Client: An arginine on a strand stands out at this site, with loop phenylalanine and helix leucine side chains also on offer. The target is a Peptidase A2 domain-containing protein from Planctopirus, possibly just one domain of it, and the binder is a nanobody.

Target sequence: MKGYINDRLEPVLPVYLLGNDDRSLRVEAIIDTGCTTYLVLDHGVIQELGLSPIGTGQYLTADGSLAIGDIFQVDVVTEFGRATVEAYGGGTTTLIGMALLAGFSLRMNIFAGGEVVLEALEDI

Starting nanobody: QVQLQESGGGLVQPGGSLRLSCAASGLTFSIYSFGWFRQAPGKEREFVAMIERVGGSTDYADSVKGRFTISRDNGKNTVYLQMDSLKPEDTAVYYCAAEWGWSRSASTTFSGDSWGQGTQVTVSS

Here is the predicted structure of the unmutated complex.
Amino acid sequence: MKGYINDRLEPVLPVYLLGNDDRSLRVEAIIDTGCTTYLVLDHGVIQELGLSPIGTGQYLTADGSLAIGDIFQVDVVTEFGRATVEAYGGGTTTLIGMALLAGFSLRMNIFAGGEVVLEALEDI
Amino acid sequence: QVQLQESGGGLVQPGGSLRLSCAASGLTFSIYSFGWFRQAPGKEREFVAMIERVGGSTDYADSVKGRFTISRDNGKNTVYLQMDSLKPEDTAVYYCAAEWGWSRSASTTFSGDSWGQGTQVTVSS
């Protein structure tokens, strides 16, 4: 999988998300290595995909505080196929967490327009 | 193209054991989560067991806990289901399935496109 470093020095990975009623959205998601969940969905993405909560849960925010939020089921589509994952709702930015990237190496050239590369690790 | 091939099914007496295998190809095995599902005649396909891609976390249907063990061998691109203390109620076609980001909380709602053809397990006296 390939992405890029944006002008704010954030690692962007474009992904396709599938929601309800055959809705789909290409999202410029930010990789957040401090996030250990699968996904955090911004409210606009939740609304566009027509997602309904499947429950509530707790997660740690970047400042170490405990947040309570709605949980959604969403499909992520990449070159590796479809994955059904839990996502927390919140914020103004869709974040990719470490749980989604488990089993990949992450390499970044950290400058605006730099390459972001995720390669599957075969021997783990 | 992802391909999954189940094997190891057969006829066994109650209390017996079988080991199912799922050989995977056309994928980078290490980044996929795998599940076993089963379907008895006239019933819906039901979840049996799953194993996550990293850390090897497992989950089981209550009906098989303590009797079935899922495992994976990344060196052989193969997933196993060890089935012990088999009961007539375990009689079904067993399917292997793969998804690259499968979360435990979504294990009952599998949406991936990668399924095997199935292997028959028959438990009868």
């Amino acid at each position: 999988m390939k992405g890029y470093i944006n002008d704010r020095l954030e690692p962007v990975l474009p992904v396709y998300l599938l929601g309800n009623d055959d809705r789909s959205l290409r999202v410029e998601a930010i990789i957040d290595t401090g996030c250990t969940t699968y996904l955090v969905l911004d409210h606009g993405v939740i609304q566009e995909l027509g997602l309904s909560p499947i429950g509530t849960g707790q997660y740690l925010t970047a400042d170490g505080s405990l947040a309570i939020g709605d949980i959604f089921q969403v499909d992520v589509v990449t070159e590796f196929g479809r994955a059904t994952v839990e996502a927390y709702g919140g914020g103004t930015t869709t974040l990719i967490g470490m749980a989604l990237l488990a089993g990949f190496s992450l390499r970044m050239n950290i400058f605006a327009g730099g390459e972001v590369v995720l390669e599957a690790l075969e021997d783990i | 193209q992802v391909q999954l091939q189940e094997s190891g099914g057969g006829l066994v007496q109650p209390g017996g054991s079988l080991r199912l295998s799922c050989a995977a190809s056309g994928l980078t095995f290490s980044i996929y989560s795998f599940g076993w599902f089963r379907q008895a005649p006239g019933k819906e396909r039901e979840f049996v067991a799953m194993i996550e891609r990293v850390g090897g976390s497992t989950d089981y249907a209550d009906s098989v806990k303590g009797r079935f063990t899922i495992s994976r061998d990344n060196g052989k691109n193969t997933v196993y289901l060890q089935m012990d203390s088999l009961k007539p109620e375990d009689t079904a076609v067993y399917y292997c399935a793969a998804e690259w980001g499968w979360s435990r909380s979504a294990s009952t709602t599998f949406s991936g496109d990668s399924w095997g053809q199935g292997t028959q397990v028959t438990v009868s006296s």

Consultant: I number each chain sequentially, without an antibody scheme. Every structure and outcome here is computed; none is measured.

Client: In the first trial, how does T28V/I31F/Y32F affect affinity?

Consultant: Predicted affinity drops sharply. In the starting CDR1, Thr28 rests on target Ala120 and Glu122, Ile31 fits against target Phe80, Gly103, Phe104 and Ala120, and Tyr32 hydrogen bonds to the Phe80 backbone. The variant has no reliable pose. Extra bulk at 31 or the missing hydroxyls could be responsible.

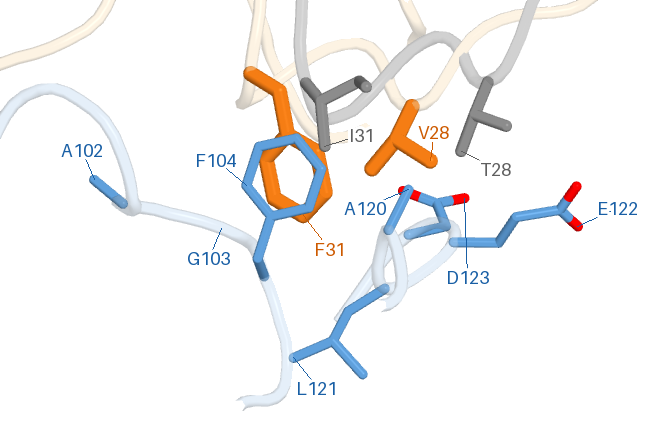
I31F and T28V near target Phe104, Ala120 and Glu122, with old side chains gray, new ones orange and target residues blue. These views use one predicted model apiece and draw its polar contacts as dashes; some don't hold up in repeat predictions, and the text doesn't count them.

Client: Is the binder improved by R53W/W100S/W102H?

Consultant: It appears not; predicted binding is far worse, with no trustworthy pose. Binder Arg53 bonds to the backbone of target Ala99, Leu100 and Ala102. Binder Trp100 fills a largely hydrophobic patch including target Phe80, Ala83, Leu100 and Phe104, while binder Trp102 only grazes the surface. Serine could hardly fill that patch, though the replacements share the blame.

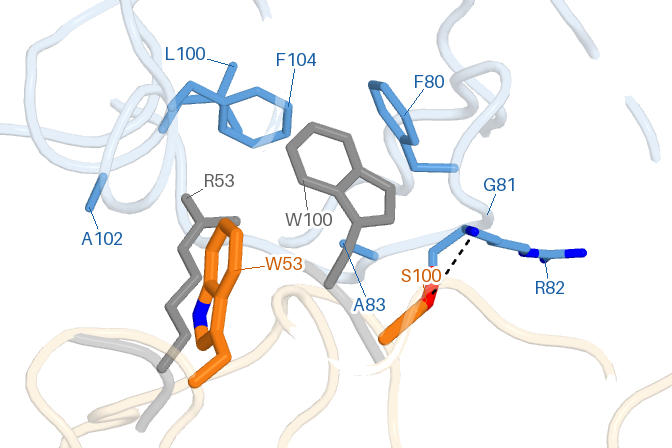
W100S and R53W beside target Phe80, Leu100, Ala102 and Phe104.

Client: Would the R53K variant bind better or worse than the starting design?

Consultant: Better, by prediction, so it becomes the best design so far. Lys53 in CDR2 keeps the backbone bonds to target Leu100 and Ala102 but drops the one to Ala99. Binder Glu52 gains a hydrogen bond to target Tyr38, and binder Val54 reaches target Ile124. Lysine's smaller charged tip may suit these carbonyls while letting its neighbors settle closer.

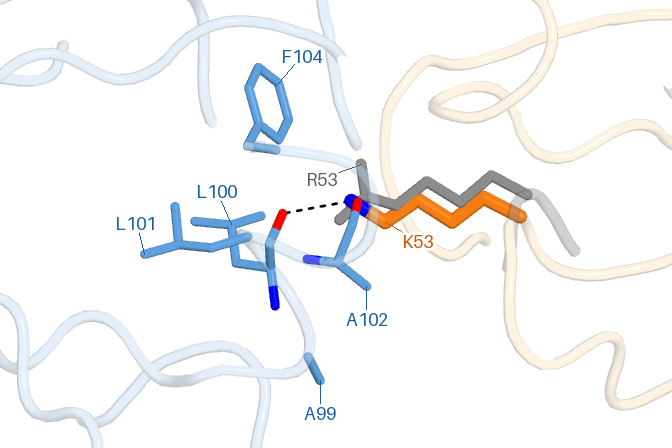
R53K with target Ala99, Leu100 and Ala102.

Client: Could S105G cost the binder some of its grip?

Consultant: No, the modelled grip stays about the same, and the replacement is not kept. In the best design so far, Ser105 in CDR3 has no lasting contact, and glycine only brushes target Glu86. Binder Ala106 gains contact with target Val85, and binder Ser107 bonds to target Gln73, without evident benefit.

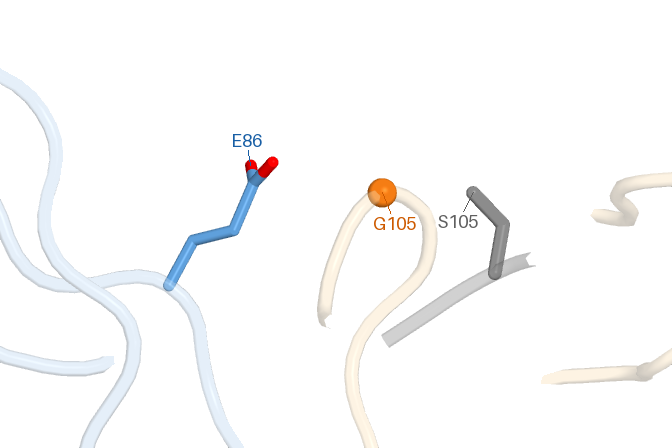
S105G near target Glu86, with the old binder overlaid on the new pose.

Client: Is binding impaired by G101W/R104F?

Consultant: Yes, severely in the prediction, and no dependable pose emerges. In CDR3, Gly101 lightly touches target Tyr38 and Ala83, and Arg104 has no consistent partner. Tryptophan may not fit where glycine sits, or may restrict the loop's shape, but this trial cannot separate the two replacements.

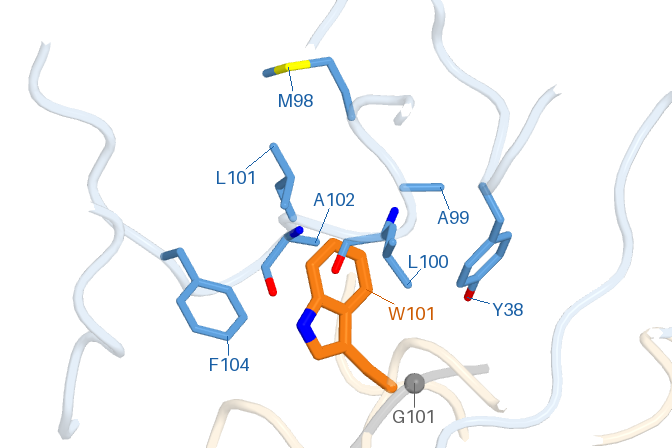
G101W near target Tyr38, Leu100 and Phe104, with the variant overlaid on the earlier design's pose.

Client: Assuming the I31R variant were built, would it beat the best design so far?

Consultant: Probably not; it is expected to fall far short. Binder Ile31 nestles against target Phe80, Gly103, Phe104 and Ala120, whereas arginine leaves the pose uncertain. I infer that this nonpolar spot suits a compact hydrophobic side chain, which also fits the earlier loss involving phenylalanine.

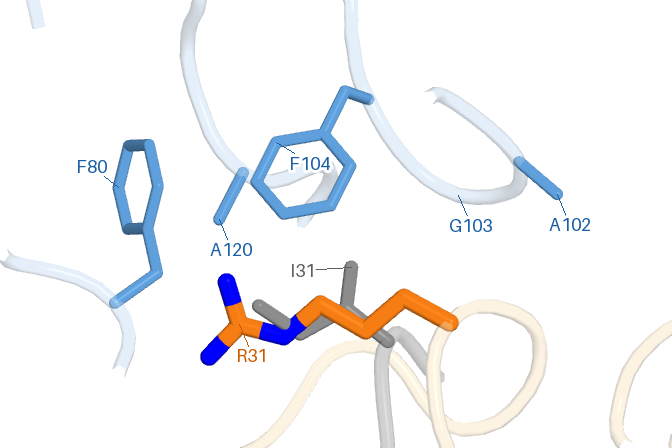
I31R with target Phe80, Gly103, Phe104 and Ala120.

Client: What does Y32W/W102F/S103K do to affinity?

Consultant: Computed affinity falls steeply, and the variant finds no convincing pose. Binder Tyr32 loses the hydroxyl suited to bonding with the target's Phe80 backbone. Binder Trp102 and Ser103 only skim target Thr84, so lysine at 103 might crowd that strand. Any of the three could contribute.

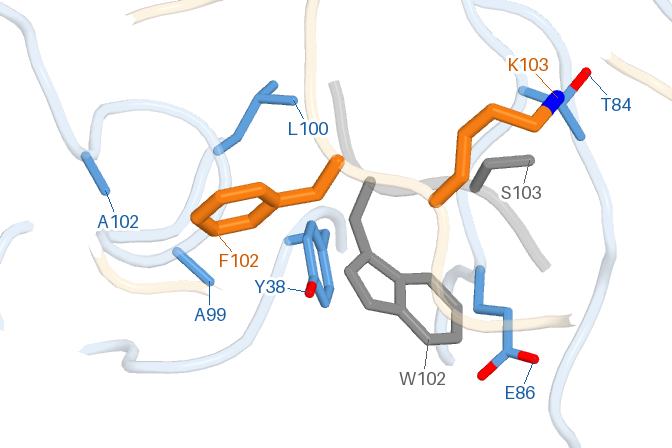
W102F and S103K near target Tyr38, Thr84 and Glu86.

Client: Does E99D improve the binder?

Consultant: It appears not; predicted binding worsens. Glu99 in CDR3 hydrogen bonds to both the backbone and side chain of target Thr84. Aspartate keeps those bonds and adds contact with target Ala83, so the contacts don't explain the loss. Perhaps the shorter side chain strains the loop to reach.

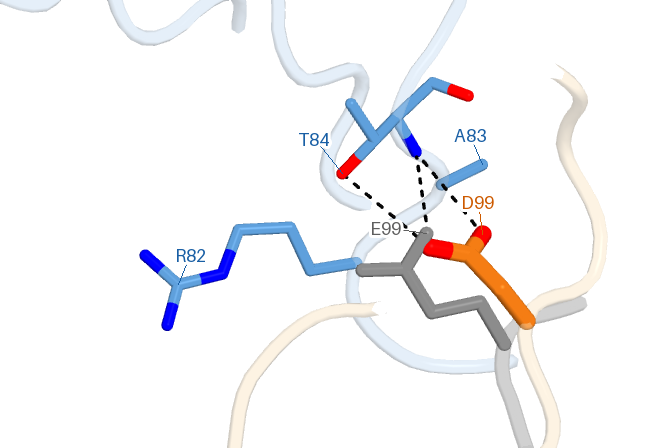
E99D with target Arg82, Ala83 and Thr84.

Client: Would S103I/R104K/S111G bind better or worse than the best design so far?

Consultant: Far worse, as modelled. Binder Ile103 lies against target Gln73, Thr84, Val85 and Glu86, which serine largely left alone, and position 104 stays disengaged. But Gly111 gives up serine's hydrogen bond to Thr84. Binder Glu52 also lets go of target Tyr38, and binder Trp100 of target Arg82, although Lys53 gains a backbone bond to target Ala99. The new packing seems not to repay those losses.

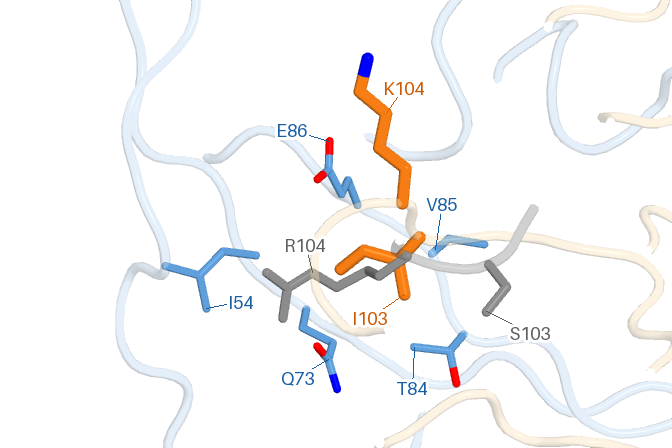
S103I and R104K near target Gln73, Thr84, Val85 and Glu86.

Client: Could E99L/W100M loosen the binder's grip?

Consultant: Yes, the predicted grip loosens greatly, leaving no credible pose. Leucine cannot make binder Glu99's hydrogen bonds to target Thr84. Methionine lacks both binder Trp100's broad ring and the ring NH suited to bonding with the target's Gly81 backbone. Either loss might be enough.

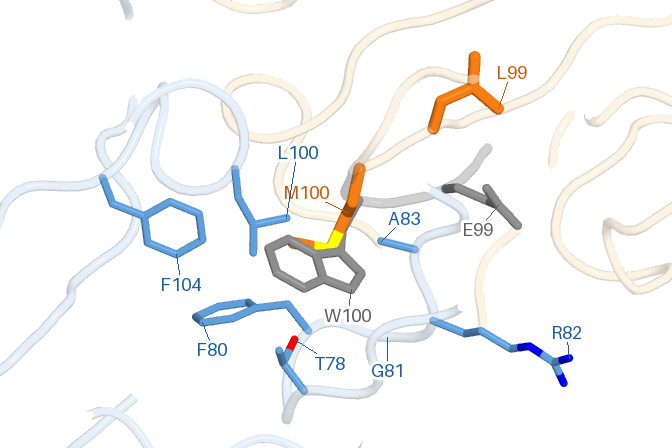
W100M and E99L with target Phe80, Gly81, Leu100 and Thr84.

Client: Is binding impaired by S105G/S107T/T109R?

Consultant: Not at all; it is predicted to be enhanced, making this the best design so far. None of the old CDR3 residues holds a stable contact. Now Gly105 bonds through its backbone to target Gln73, which Thr107 brushes. Arg109 forms a salt bridge with target Asp75, bonds to Asn20 and the Leu18 and Gly19 backbone, and lies along Gln73, Val74 and Thr84. Binder Gly101 also pairs with the Thr84 backbone. Arginine looks the likeliest contributor, since S105G alone changes little, but it is not isolated.

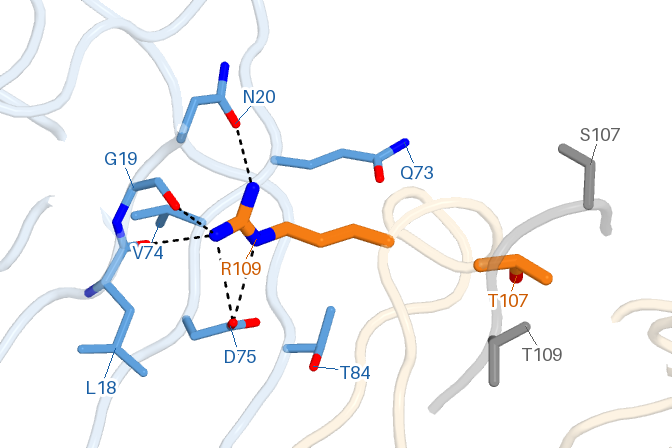
T109R and S107T near target Gly19, Asn20, Gln73 and Asp75, with the old binder overlaid on the new pose.

Client: If S111K/D113E were built on that design, would it bind better?

Consultant: Most likely, yes, by prediction, and both replacements carry forward. Binder Ser111, by now bonded to target Arg82, becomes a lysine that hardly touches it. Binder Glu113 keeps aspartate's bond to the Arg82 backbone but loses its packing and salt bridge. Binder Glu99 forms a salt bridge with Arg82 instead. That exchange may be favorable, though neither replacement earns the credit alone.

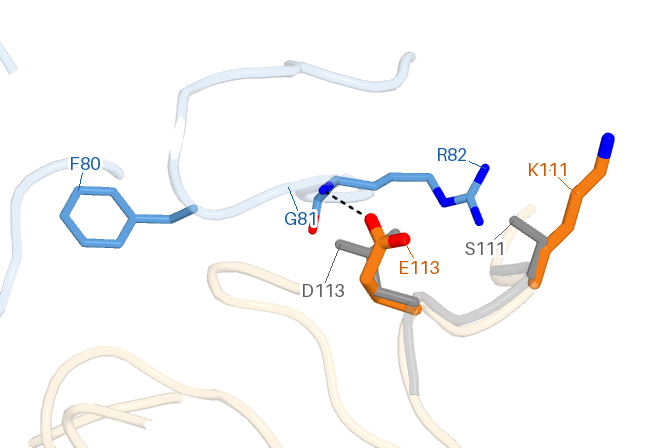
D113E and S111K near target Phe80, Gly81 and Arg82.

Client: What is the effect of S30T/E99S/R109N on affinity?

Consultant: Modelled affinity decreases greatly. Binder Thr30 keeps serine's bond to the target's Leu121 backbone but loses touch with Ile124. Binder Ser99 bonds to the target's Arg82 backbone, forfeiting the salt bridge and the Thr84 bonds. Binder Asn109 keeps none of arginine's network around target Asp75. Losing both long, charged side chains probably outweighs some small gains nearby.

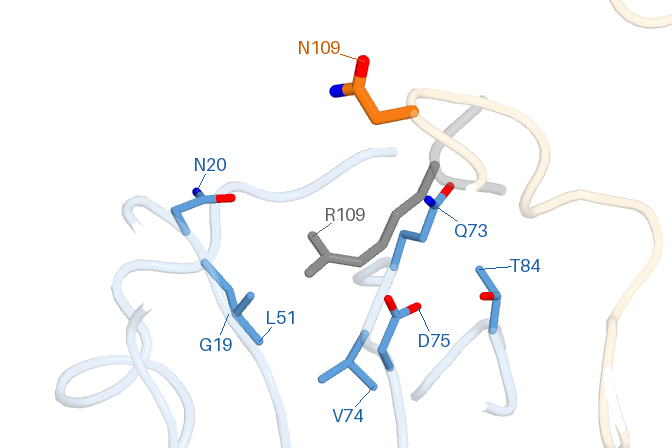
R109N with target Gly19, Asn20, Gln73 and Asp75.

Client: Is the binder improved by E52R/W102I/F110L?

Consultant: It appears not; computed binding is much worse. Binder Arg52 abandons glutamate's hydrogen bond and packing with target Tyr38. Binder Ile102 and Leu110 replace aromatics that only graze the target but may support CDR3's shape. Binder Ala106 slips off target Thr84 and Val85, and a new salt bridge from binder Lys111 to target Asp75 does not compensate.

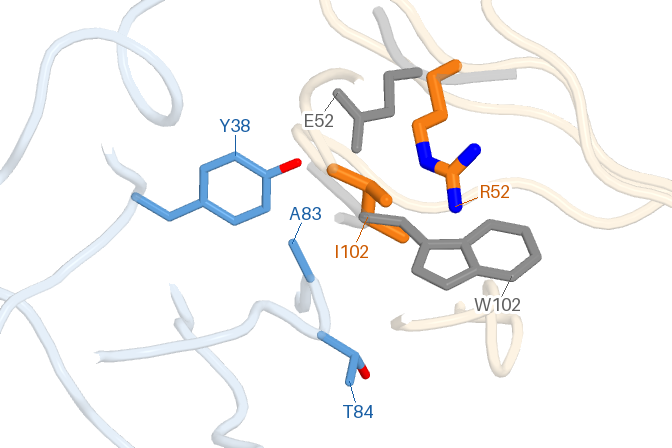
W102I and E52R near target Tyr38, Ala83 and Thr84.

Client: Would the K53R/W100Y/R109D variant bind better or worse than the best design so far?

Consultant: Much worse, the prediction says, and its pose is unresolved. Binder position 53 returns to the less favored arginine, tyrosine offers a smaller ring than Trp100 to the hydrophobic patch, and Asp109 would put a negative charge where arginine pairs with target Asp75. Each is a plausible cause.

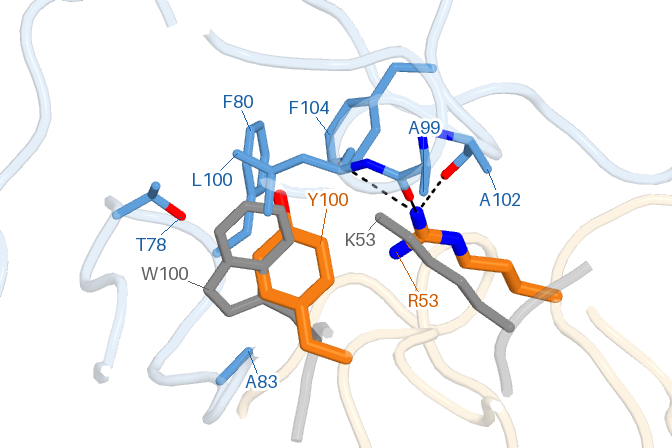
W100Y and K53R with target Phe80, Leu100, Ala102 and Phe104.

Client: Which design comes out best overall?

Consultant: The one carrying R53K/S105G/S107T/T109R/S111K/D113E. It is predicted to bind far better than the start, with a confidently modelled interface.

Its sequence is: QVQLQESGGGLVQPGGSLRLSCAASGLTFSIYSFGWFRQAPGKEREFVAMIEKVGGSTDYADSVKGRFTISRDNGKNTVYLQMDSLKPEDTAVYYCAAEWGWSRGATTRFKGESWGQGTQVTVSS

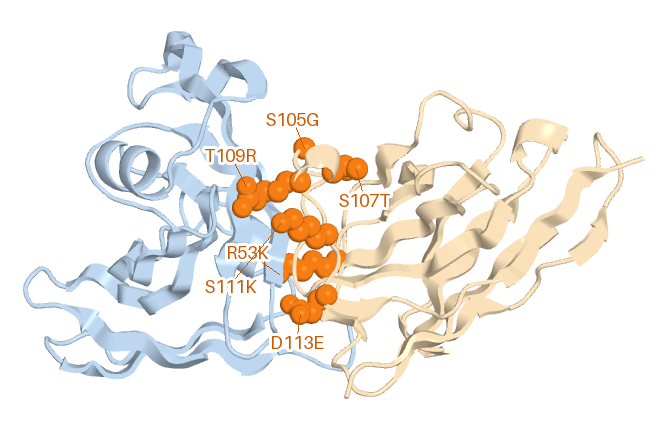
The final complex, with the target pale blue, the binder pale orange and side chains that differ from the start as orange spheres.

Client: So what does this target want from a binder?

Consultant: The predictions favor hydrophobic cover around target Phe80 and Phe104, from compact Ile31 and broad Trp100 on the binder. Around that, they favor binder Lys53 against the target's Leu100 and Ala102 backbone, Glu99 for target Arg82 and Thr84, and Arg109 for target Asp75 and Asn20. Binder Tyr32 and Glu52 add hydrogen bonds to the target's Phe80 backbone and Tyr38.

Single replacements argue against arginine at binder position 31 and aspartate at 99, and prefer lysine to arginine at 53. Less certainly, because these changes come in groups, the predictions disfavor shrinking Trp100, adding bulk at 101 or 103, and removing or reversing the charges at 52, 99 and 109.